# Mutating an antibody Fv against an MTH1187 family protein

The target is an MTH1187 family thiamine-binding protein from an uncultured Bacteroides species. Its binding site spans two helices and an adjoining loop and strand.

Target sequence: MSVIMEFAIFPIDKGEHVSQYVKKVVEMIDTLPCKSQLTPMGTIVECDTMDECLAVISKANAILEQDAERVYCTATFDNKPGKKDQMEHKIKAVRGE

Starting Fv: VH: EVQLVESGGGLVQPGGSLRLSCAASGYTISDANMHWVRQAPGKGLEWIGGIFRILGETIFSPKFKGRFTISADTSKNTAYLQMNSLRAEDTAVYYCARDKSKGHFDYWGQGTLVTVSS VL: DIQMTQSPSSLSASVGDRVTITCRASSSDPLLAVHWYQQKPGKAPKLLIYSNDNLESGVPSRFSGSRSGTDFTLTISSLQPEDFATYYCQQAETPLTFGQGTKVEIK

Structure prediction before any mutation:
């Protein structure tokens, strides 16, 4: 099973200093078994289940809540049961590969 | 080929200090995390701490926080473990290990023995 | 902090036997990553399995890993003489922790 999530999460009470908080989230994701890719608009994560994707969001939010009064998060999901490596497949399909 | 070579082990008296080095080749040390793991004679593996590439921060097992420091010198492609206030129970083989991501150690050094005795 | 309780502490088996080693995590986090290492006497540990079930390059396919709930297993499908070693699990959430180890002896 494969669930691809693209999400963005950041504190909204930190003004221009958002990047240091986003780096904490990126470092946490770097320890997870999921495939991940940082993009200009957020982070793409591929997990085996929807529950794992939601756990990534929960972990990220917990990190930011330690220092932020208000956290903004958006997420979109693509779930293809019984498939793997769908991040790479979707990129190749768009490129006509 | 990736290689890690520890050095600086030896005999030291209780209360003393010692700095271990981990010289890396075949990759740039700032591109991966670097960890220190020890093993007392006849015992299991024990994580000491690591230096993490994304924030450049060090994180330690609570057991060692305050006595040990981890640093890196990118110009020498070398990581260090500074050990202070050494005790007999710190006697162990000390390994450095590379973690590219996900917290698994794909390359290990050969280990360097530290013996703390009077 | 996450504890890894590894069992058994030792076992004896014959060449060709199926061997299973288990680590139980104190956390039910679905994202917990567990890695497995082999260590032979006088040598540094060697990575076998990473992120629960991924075989490291150059490791024989008789080694496999799996997760069921809080139980993580390393399986050797057909034990070989060179598999005499001590095996460790390790979880990847800081502070990192190892299981206590399992010594595998060949009868």
């Amino acid at each position: 099973m494969s669930v691809i999530m693209e999400f963005a999460i950041f504190p909204i009470d930190k003004g221009e200093h958002v990047s240091q908080y986003v780096k904490k989230v990126v470092e946490m994701i770097d320890t997870l078994p999921c495939k991940s890719q940082l993009t200009p608009m957020g982070t793409i994560v591929e997990c085996d289940t929807m529950d794992e994707c939601l756990a990534v969001i929960s972990k990220a939010n917990a990190i930011l809540e330690q220092d932020a009064e208000r956290v903004y998060c958006t997420a979109t999901f693509d779930n293809k049961p019984g498939k793997k490596d769908q991040m790479e497949h979707k990129i190749k399909a768009v490129r006509g590969e | 080929e990736v290689q890690l070579v520890e050095s600086g082990g030896g005999l030291v008296q209780p209360g003393g200090s010692l700095r271990l080095s981990c010289a890396a080749s075949g990759y740039t040390i700032s591109d991966a995390n670097m960890h220190w793991v020890r093993q007392a004679p006849g015992k299991g593996l024990e994580w000491i701490g690591g230096i993490f590439r994304i924030l450049g921060e060090t994180i330690f097992s609570p057991k060692f926080k305050g006595r040990f420091t981890i640093s890196a010198d990118t110009s020498k492609n070398t990581a260090y473990l500074q050990m202070n206030s050494l005790r007999a129970e710190d006697t162990a083989v000390y390994y450095c290990a590379r973690d590219k991501s996900k917290g698994h150690f794909d390359y290990w050094g050969q280990g360097t023995l530290v013996t703390v005795s009077s | 902090d996450i504890q890894m309780t590894q069992s058994p502490s030792s076992l004896s088996a014959s060449v060709g036997d199926r061997v299973t080693i288990t680590c139980r995590a104190s956390s039910s986090d679905p994202l917990l990553a567990v890695h497995w290492y082999q260590q032979k006497p006088g040598k540094a540990p060697k990575l076998l399995i990473y992120s629960n079930d991924n075989l490291e390059s150059g490791v024989p396919s008789r080694f496999s890993g799996s997760r069921s709930g809080t139980d993580f297993t390393l399986t050797i499908s057909s034990l070989q003489p060179e598999d005499f070693a001590t095996y460790y699990c390790q979880q990847a959430e800081t502070p990192l922790t190892f299981g206590q180890g399992t010594k595998v002896e060949i009868k």

All structures and changes in binding come from a computational model, and none is measured. Numbering is sequential along each chain. Binder residues are marked VH or VL, and unmarked residues belong to the target. Each step mutates the incumbent, the best design so far.

## VL L31->Y

VL L31, in CDR-L1, rests against L32, E52, A55, V56 and K59. The predicted effect of tyrosine here is a large reduction in binding. The variant has no reliable pose, perhaps because a bulky, hydroxyl-bearing ring fits this partly hydrophobic patch poorly.

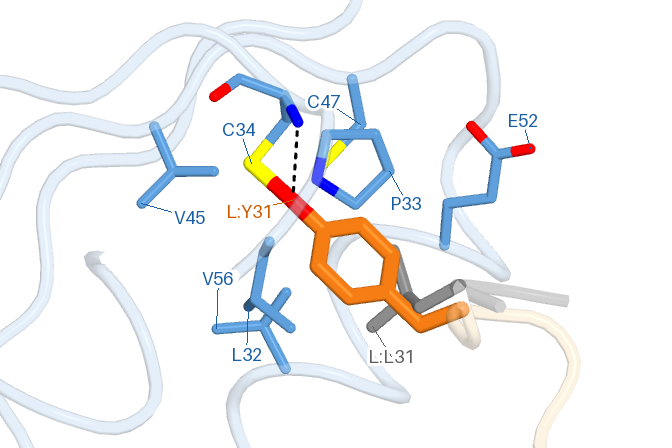
VL L31->Y near L32, E52 and V56, with the old side chain gray, the new one orange and target residues blue. The close-ups each come from a single predicted structure, whose polar contacts are dashed; the text goes by what most predictions agree on, which may be fewer bonds.

## VL D29->Q

VL D29, also in CDR-L1, forms a salt bridge with K59. The glutamine variant roughly matches the incumbent in predicted affinity and is not kept. It only grazes K59, while VL L31 gains contact with P33. The exposed bridge may contribute little.

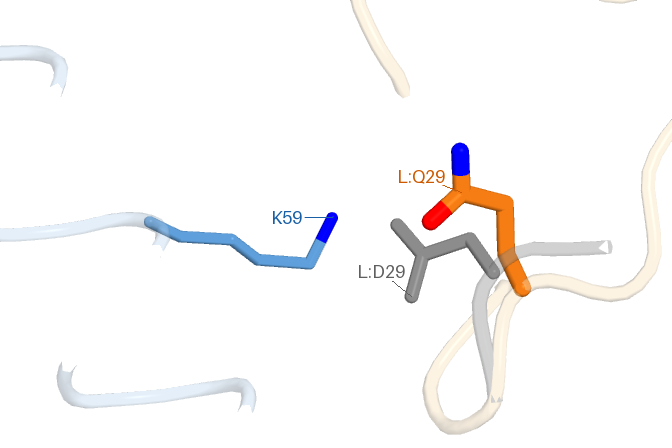
VL D29->Q beside K59.

## VL L31->G and VL A33->G

VL L31 occupies its patch around L32 and V56, and VL A33 lies against P33. With glycine at both, computed affinity falls steeply. No dependable pose emerges. Lost nonpolar surface and a looser loop are plausible causes, though the mutations cannot be separated.

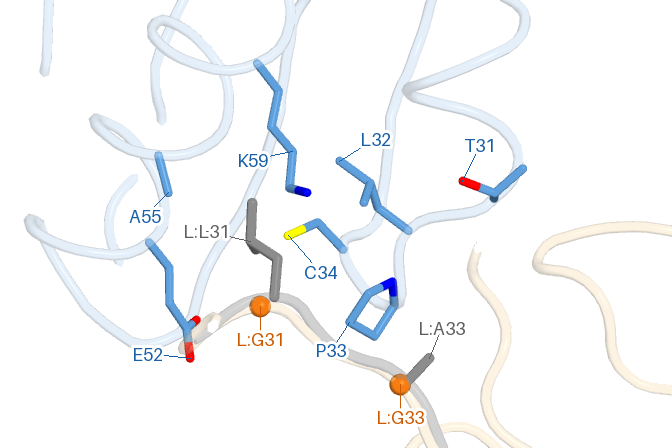
VL L31->G and A33->G, laid onto the earlier pose, near L32, P33 and A55.

## VH R53->K and VH S101->Q

VH R53, in CDR-H2, forms a salt bridge with D30, which VH S101 in CDR-H3 just brushes. With both mutations installed, the Fv is expected to be a far inferior binder. It cannot be placed with confidence, so no contacts explain the loss or single out either mutation.

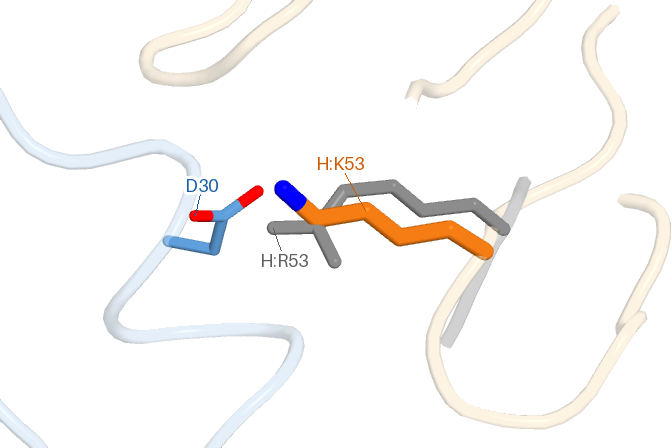
VH R53->K beside D30.

## VL D29->N

Asparagine keeps the size of VL D29 but removes the charge that pairs with K59. Modelled binding holds steady, and the incumbent stays. Like glutamine, asparagine scarcely reaches K59, again suggesting that the bridge is dispensable.

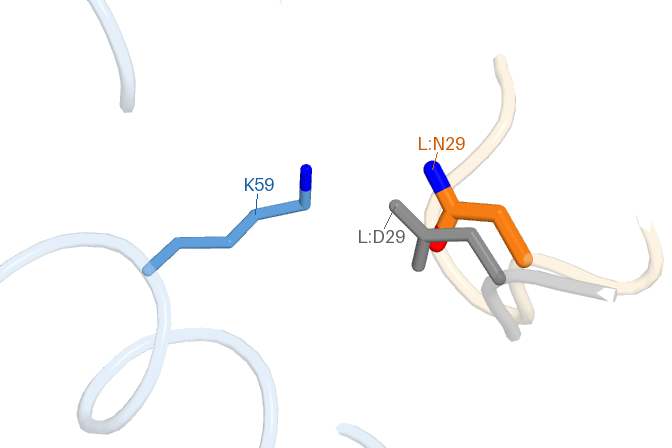
VL D29->N beside K59.

## VH K102->R

VH K102, in CDR-H3, hydrogen-bonds to the backbone of P33 and C34 and makes a backbone-to-backbone bond with D30. Arginine has no appreciable predicted effect and is not adopted. It keeps the D30 bond and trades the others for packing on P33, so either long, basic side chain seems to serve.

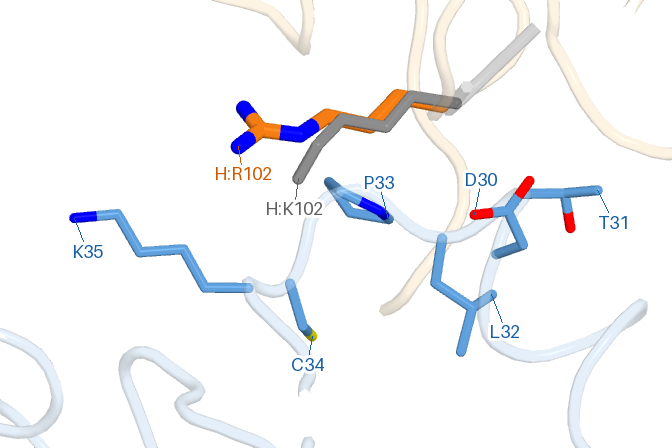
VH K102->R beside the target segment from D30 to K35.

## VH I54->L and VH G103->R

VH I54, in CDR-H2, lies against V26, E27 and D30, while VH G103 in CDR-H3 has no lasting contact. The pair's predicted effect is an improvement, and it becomes the incumbent.

The leucine covers K23, V26 and E27, and the arginine meets T31. VH K102 adds a backbone hydrogen bond to D30, while VH R53 loses its salt bridge. Extra positive charge plausibly suits this acidic helix, but this step isolates neither mutation.

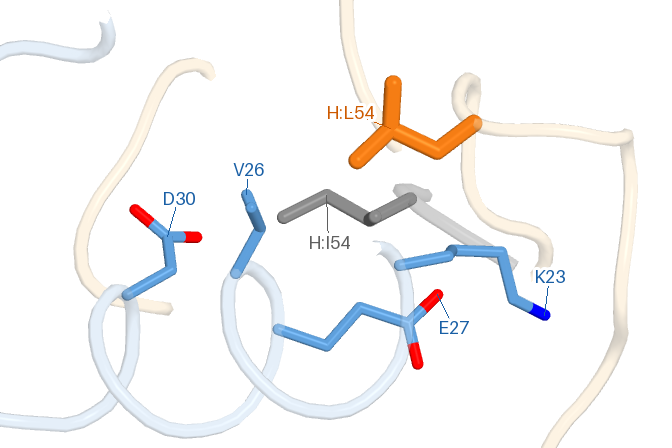
VH I54->L against K23, V26, E27 and D30.

## VH H104->Y, VL P30->M and VL E93->S

VL P30, in CDR-L1, skims E52. Neither VH H104 in CDR-H3 nor VL E93 in CDR-L3 has a steady contact in the incumbent. Predicted affinity increases, and all three mutations are carried forward.

The methionine lies across D51 and E52, the other two stay off the target, and VH L54 loses V26. The longer side chain may bury more of the helix, although the credit belongs to the group.

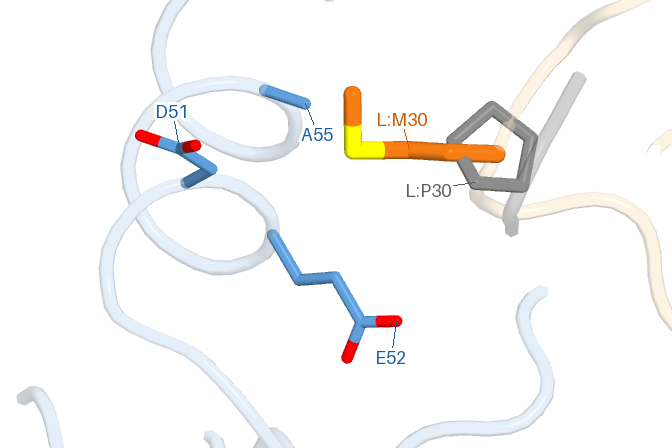
VL P30->M beside D51, E52 and A55.

## VH T58->I

VH T58, in CDR-H2, makes no persistent target contact. With isoleucine, computed affinity goes up, giving a new incumbent. The isoleucine also stays clear of the target, but VH L54 gains packing on K23 and V26, and VH L55 on E27. The benefit is probably indirect, through better seating of the loop.

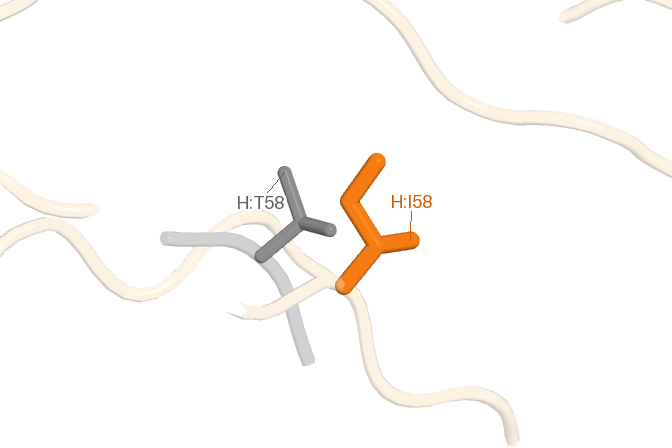
VH T58->I, with no target residue close enough to be drawn.

## VH K102->D, VL L31->F and VL D53->S

VH K102 now hydrogen-bonds to D30 and to the backbone of I29, L32 and C34. VL L31 sits in its usual patch, and VL D53 in CDR-L2 has no stable contact. With these mutations installed, the Fv is predicted to be a much poorer binder.

The pose shifts. The aspartate pairs with K35, and CDR-H2 moves toward D30 and S36, losing contacts with K23, K24 and E27. The phenylalanine keeps leucine's partners and adds P33 and C34. Charge reversal is a likely contributor, since aspartate cannot donate lysine's side-chain hydrogen bonds to backbone carbonyls.

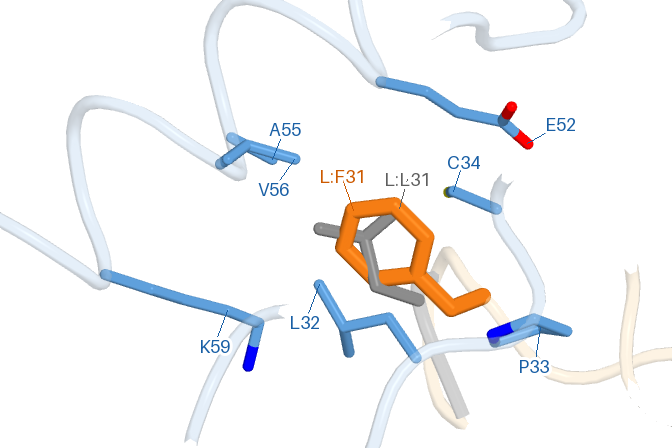
VL L31->F among L32, P33, C34, E52, A55, V56 and K59.

## VH S101->K and VL L31->M

VH S101 brushes D30, and VL L31 spans the patch from L32 to K59. Modelled binding is essentially unchanged, so the incumbent remains. The lysine also only skims D30, and VH K102 loses its backbone-to-backbone bond there. The methionine exchanges A55 and V56 for P33 and C34, suggesting that a flexible nonpolar chain can adapt to the patch.

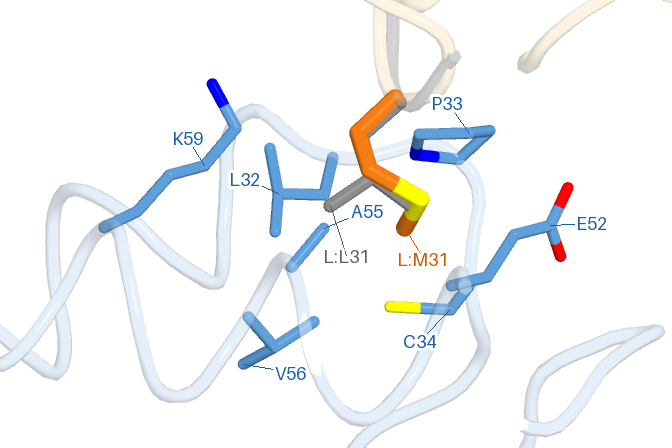
VL L31->M near L32, P33, C34, E52 and K59.

## VL L31->F and VL A33->N

VL L31 again starts in its patch, with VL A33 against P33. The pair is predicted to be unfavorable and is dropped.

The phenylalanine adds P33 and C34, while the asparagine packs along T31 to P33 and hydrogen-bonds to the backbone of T31 and L32. VH K102 gains a bond to S36, but VL M30 loses D51. The added contacts do not explain the decline, though two larger residues may crowd CDR-L1.

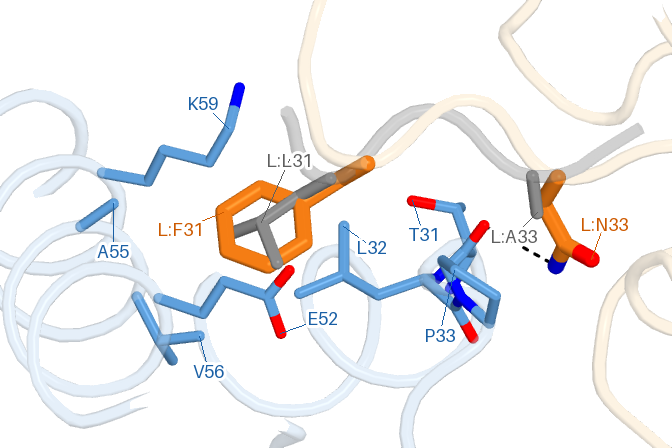
VL L31->F and A33->N near T31, L32, P33 and V56.

## VH S101->D and VL L31->I

VH S101 lies at the edge of D30, and VL L31 counts L32 among its partners. The predicted effect of these mutations is a large reduction in binding.

The isoleucine trades L32 for P33, and the aspartate meets K35. The pose shifts as it did with VH K102->D, pulling CDR-H2 off K23 and K24. Both variants put an acid in CDR-H3, which suggests repulsion from D30, although both also alter VL L31.

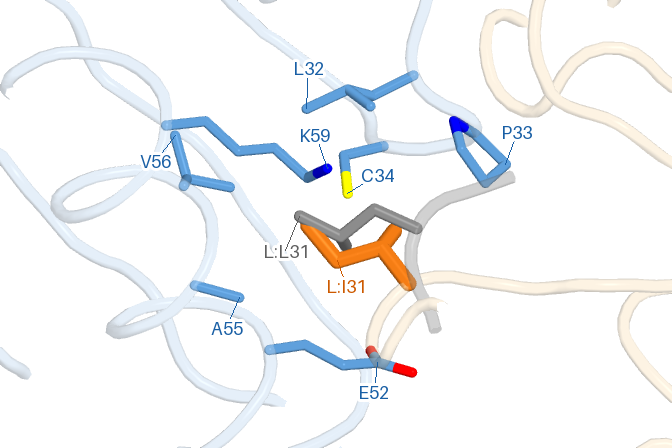
VL L31->I near L32, P33, E52, A55, V56 and K59.

## VH L54->I

This reversion replaces VH L54, which covers K23, V26 and E27. Predicted affinity matches the incumbent's, and leucine stays. Isoleucine touches the same residues, although VH K102 loses a backbone bond to D30. The earlier paired gain therefore probably owes more to VH G103->R.

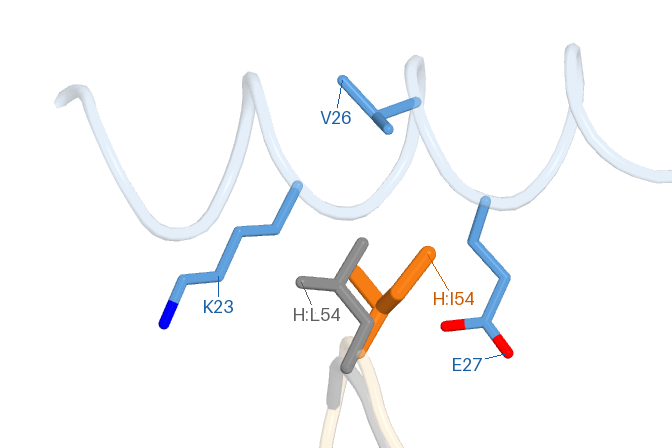
VH L54->I against K23, V26 and E27.

## VH S101->K, VH K102->Y and VH R103->Q

VH S101 grazes D30, and VH K102 holds its hydrogen-bond network. VH R103 touches T31 and by now forms salt bridges with E27 and D30. Computed affinity goes down, and the variant is set aside.

The new lysine packs on D30 and bonds to S36, but the tyrosine keeps only the backbone-to-backbone bond with D30, and the glutamine only the T31 contact. VH E57 also comes close to the like-charged E27. A lysine at VH 101 apparently cannot replace the two basic residues lost.

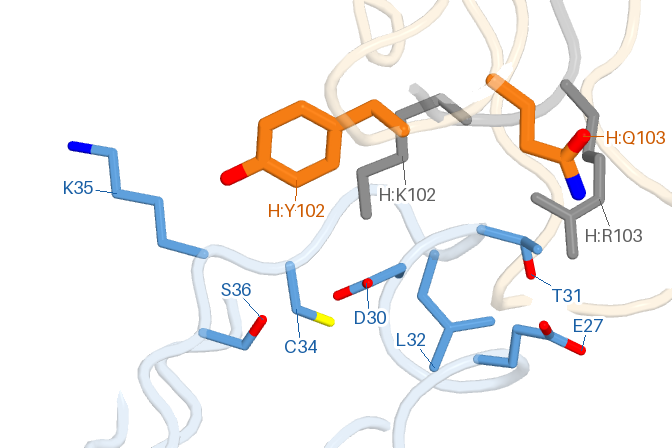
VH K102->Y and R103->Q near E27, D30, T31, L32, C34 and S36.

## What the target wants from a binder

The best design is the incumbent established by VH T58->I. It also carries VH I54->L, G103->R and H104->Y, with VL P30->M and E93->S. Its interface is confidently modelled, and its predicted binding is far better than that of the starting Fv.

Final Fv: VH: EVQLVESGGGLVQPGGSLRLSCAASGYTISDANMHWVRQAPGKGLEWIGGIFRLLGEIIFSPKFKGRFTISADTSKNTAYLQMNSLRAEDTAVYYCARDKSKRYFDYWGQGTLVTVSS VL: DIQMTQSPSSLSASVGDRVTITCRASSSDMLLAVHWYQQKPGKAPKLLIYSNDNLESGVPSRFSGSRSGTDFTLTISSLQPEDFATYYCQQASTPLTFGQGTKVEIK

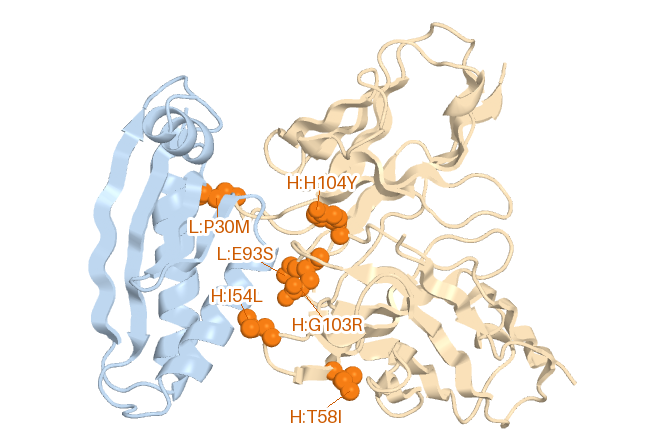
The final complex, with the target pale blue, the binder pale orange and side chains that differ from the start as orange spheres.

The predictions favor a basic CDR-H3 flanked by nonpolar contacts. VH 102 suits lysine or arginine beside the backbone from I29 to C34, and VH 103 suits arginine facing E27 and D30. In CDR-H2, leucine or isoleucine at VH 54 and leucine at VH 55 cover the helix from K23 to E27, apparently helped by isoleucine at VH 58.

In CDR-L1, the predictions favor leucine at VL 31, with methionine seemingly tolerated. The best design also places methionine at VL 30 over D51 and E52, and keeps VL A33 and S51 against P33. The salt bridge to K59 appears optional.

They disfavor tyrosine at VL 31 and, on evidence from combined mutations only, phenylalanine, isoleucine or glycine there, acids at VH 101 or 102, and loss of the basic pair at VH 102 and 103. The pairs VH R53->K with S101->Q and VL L31->F with A33->N are likewise best avoided.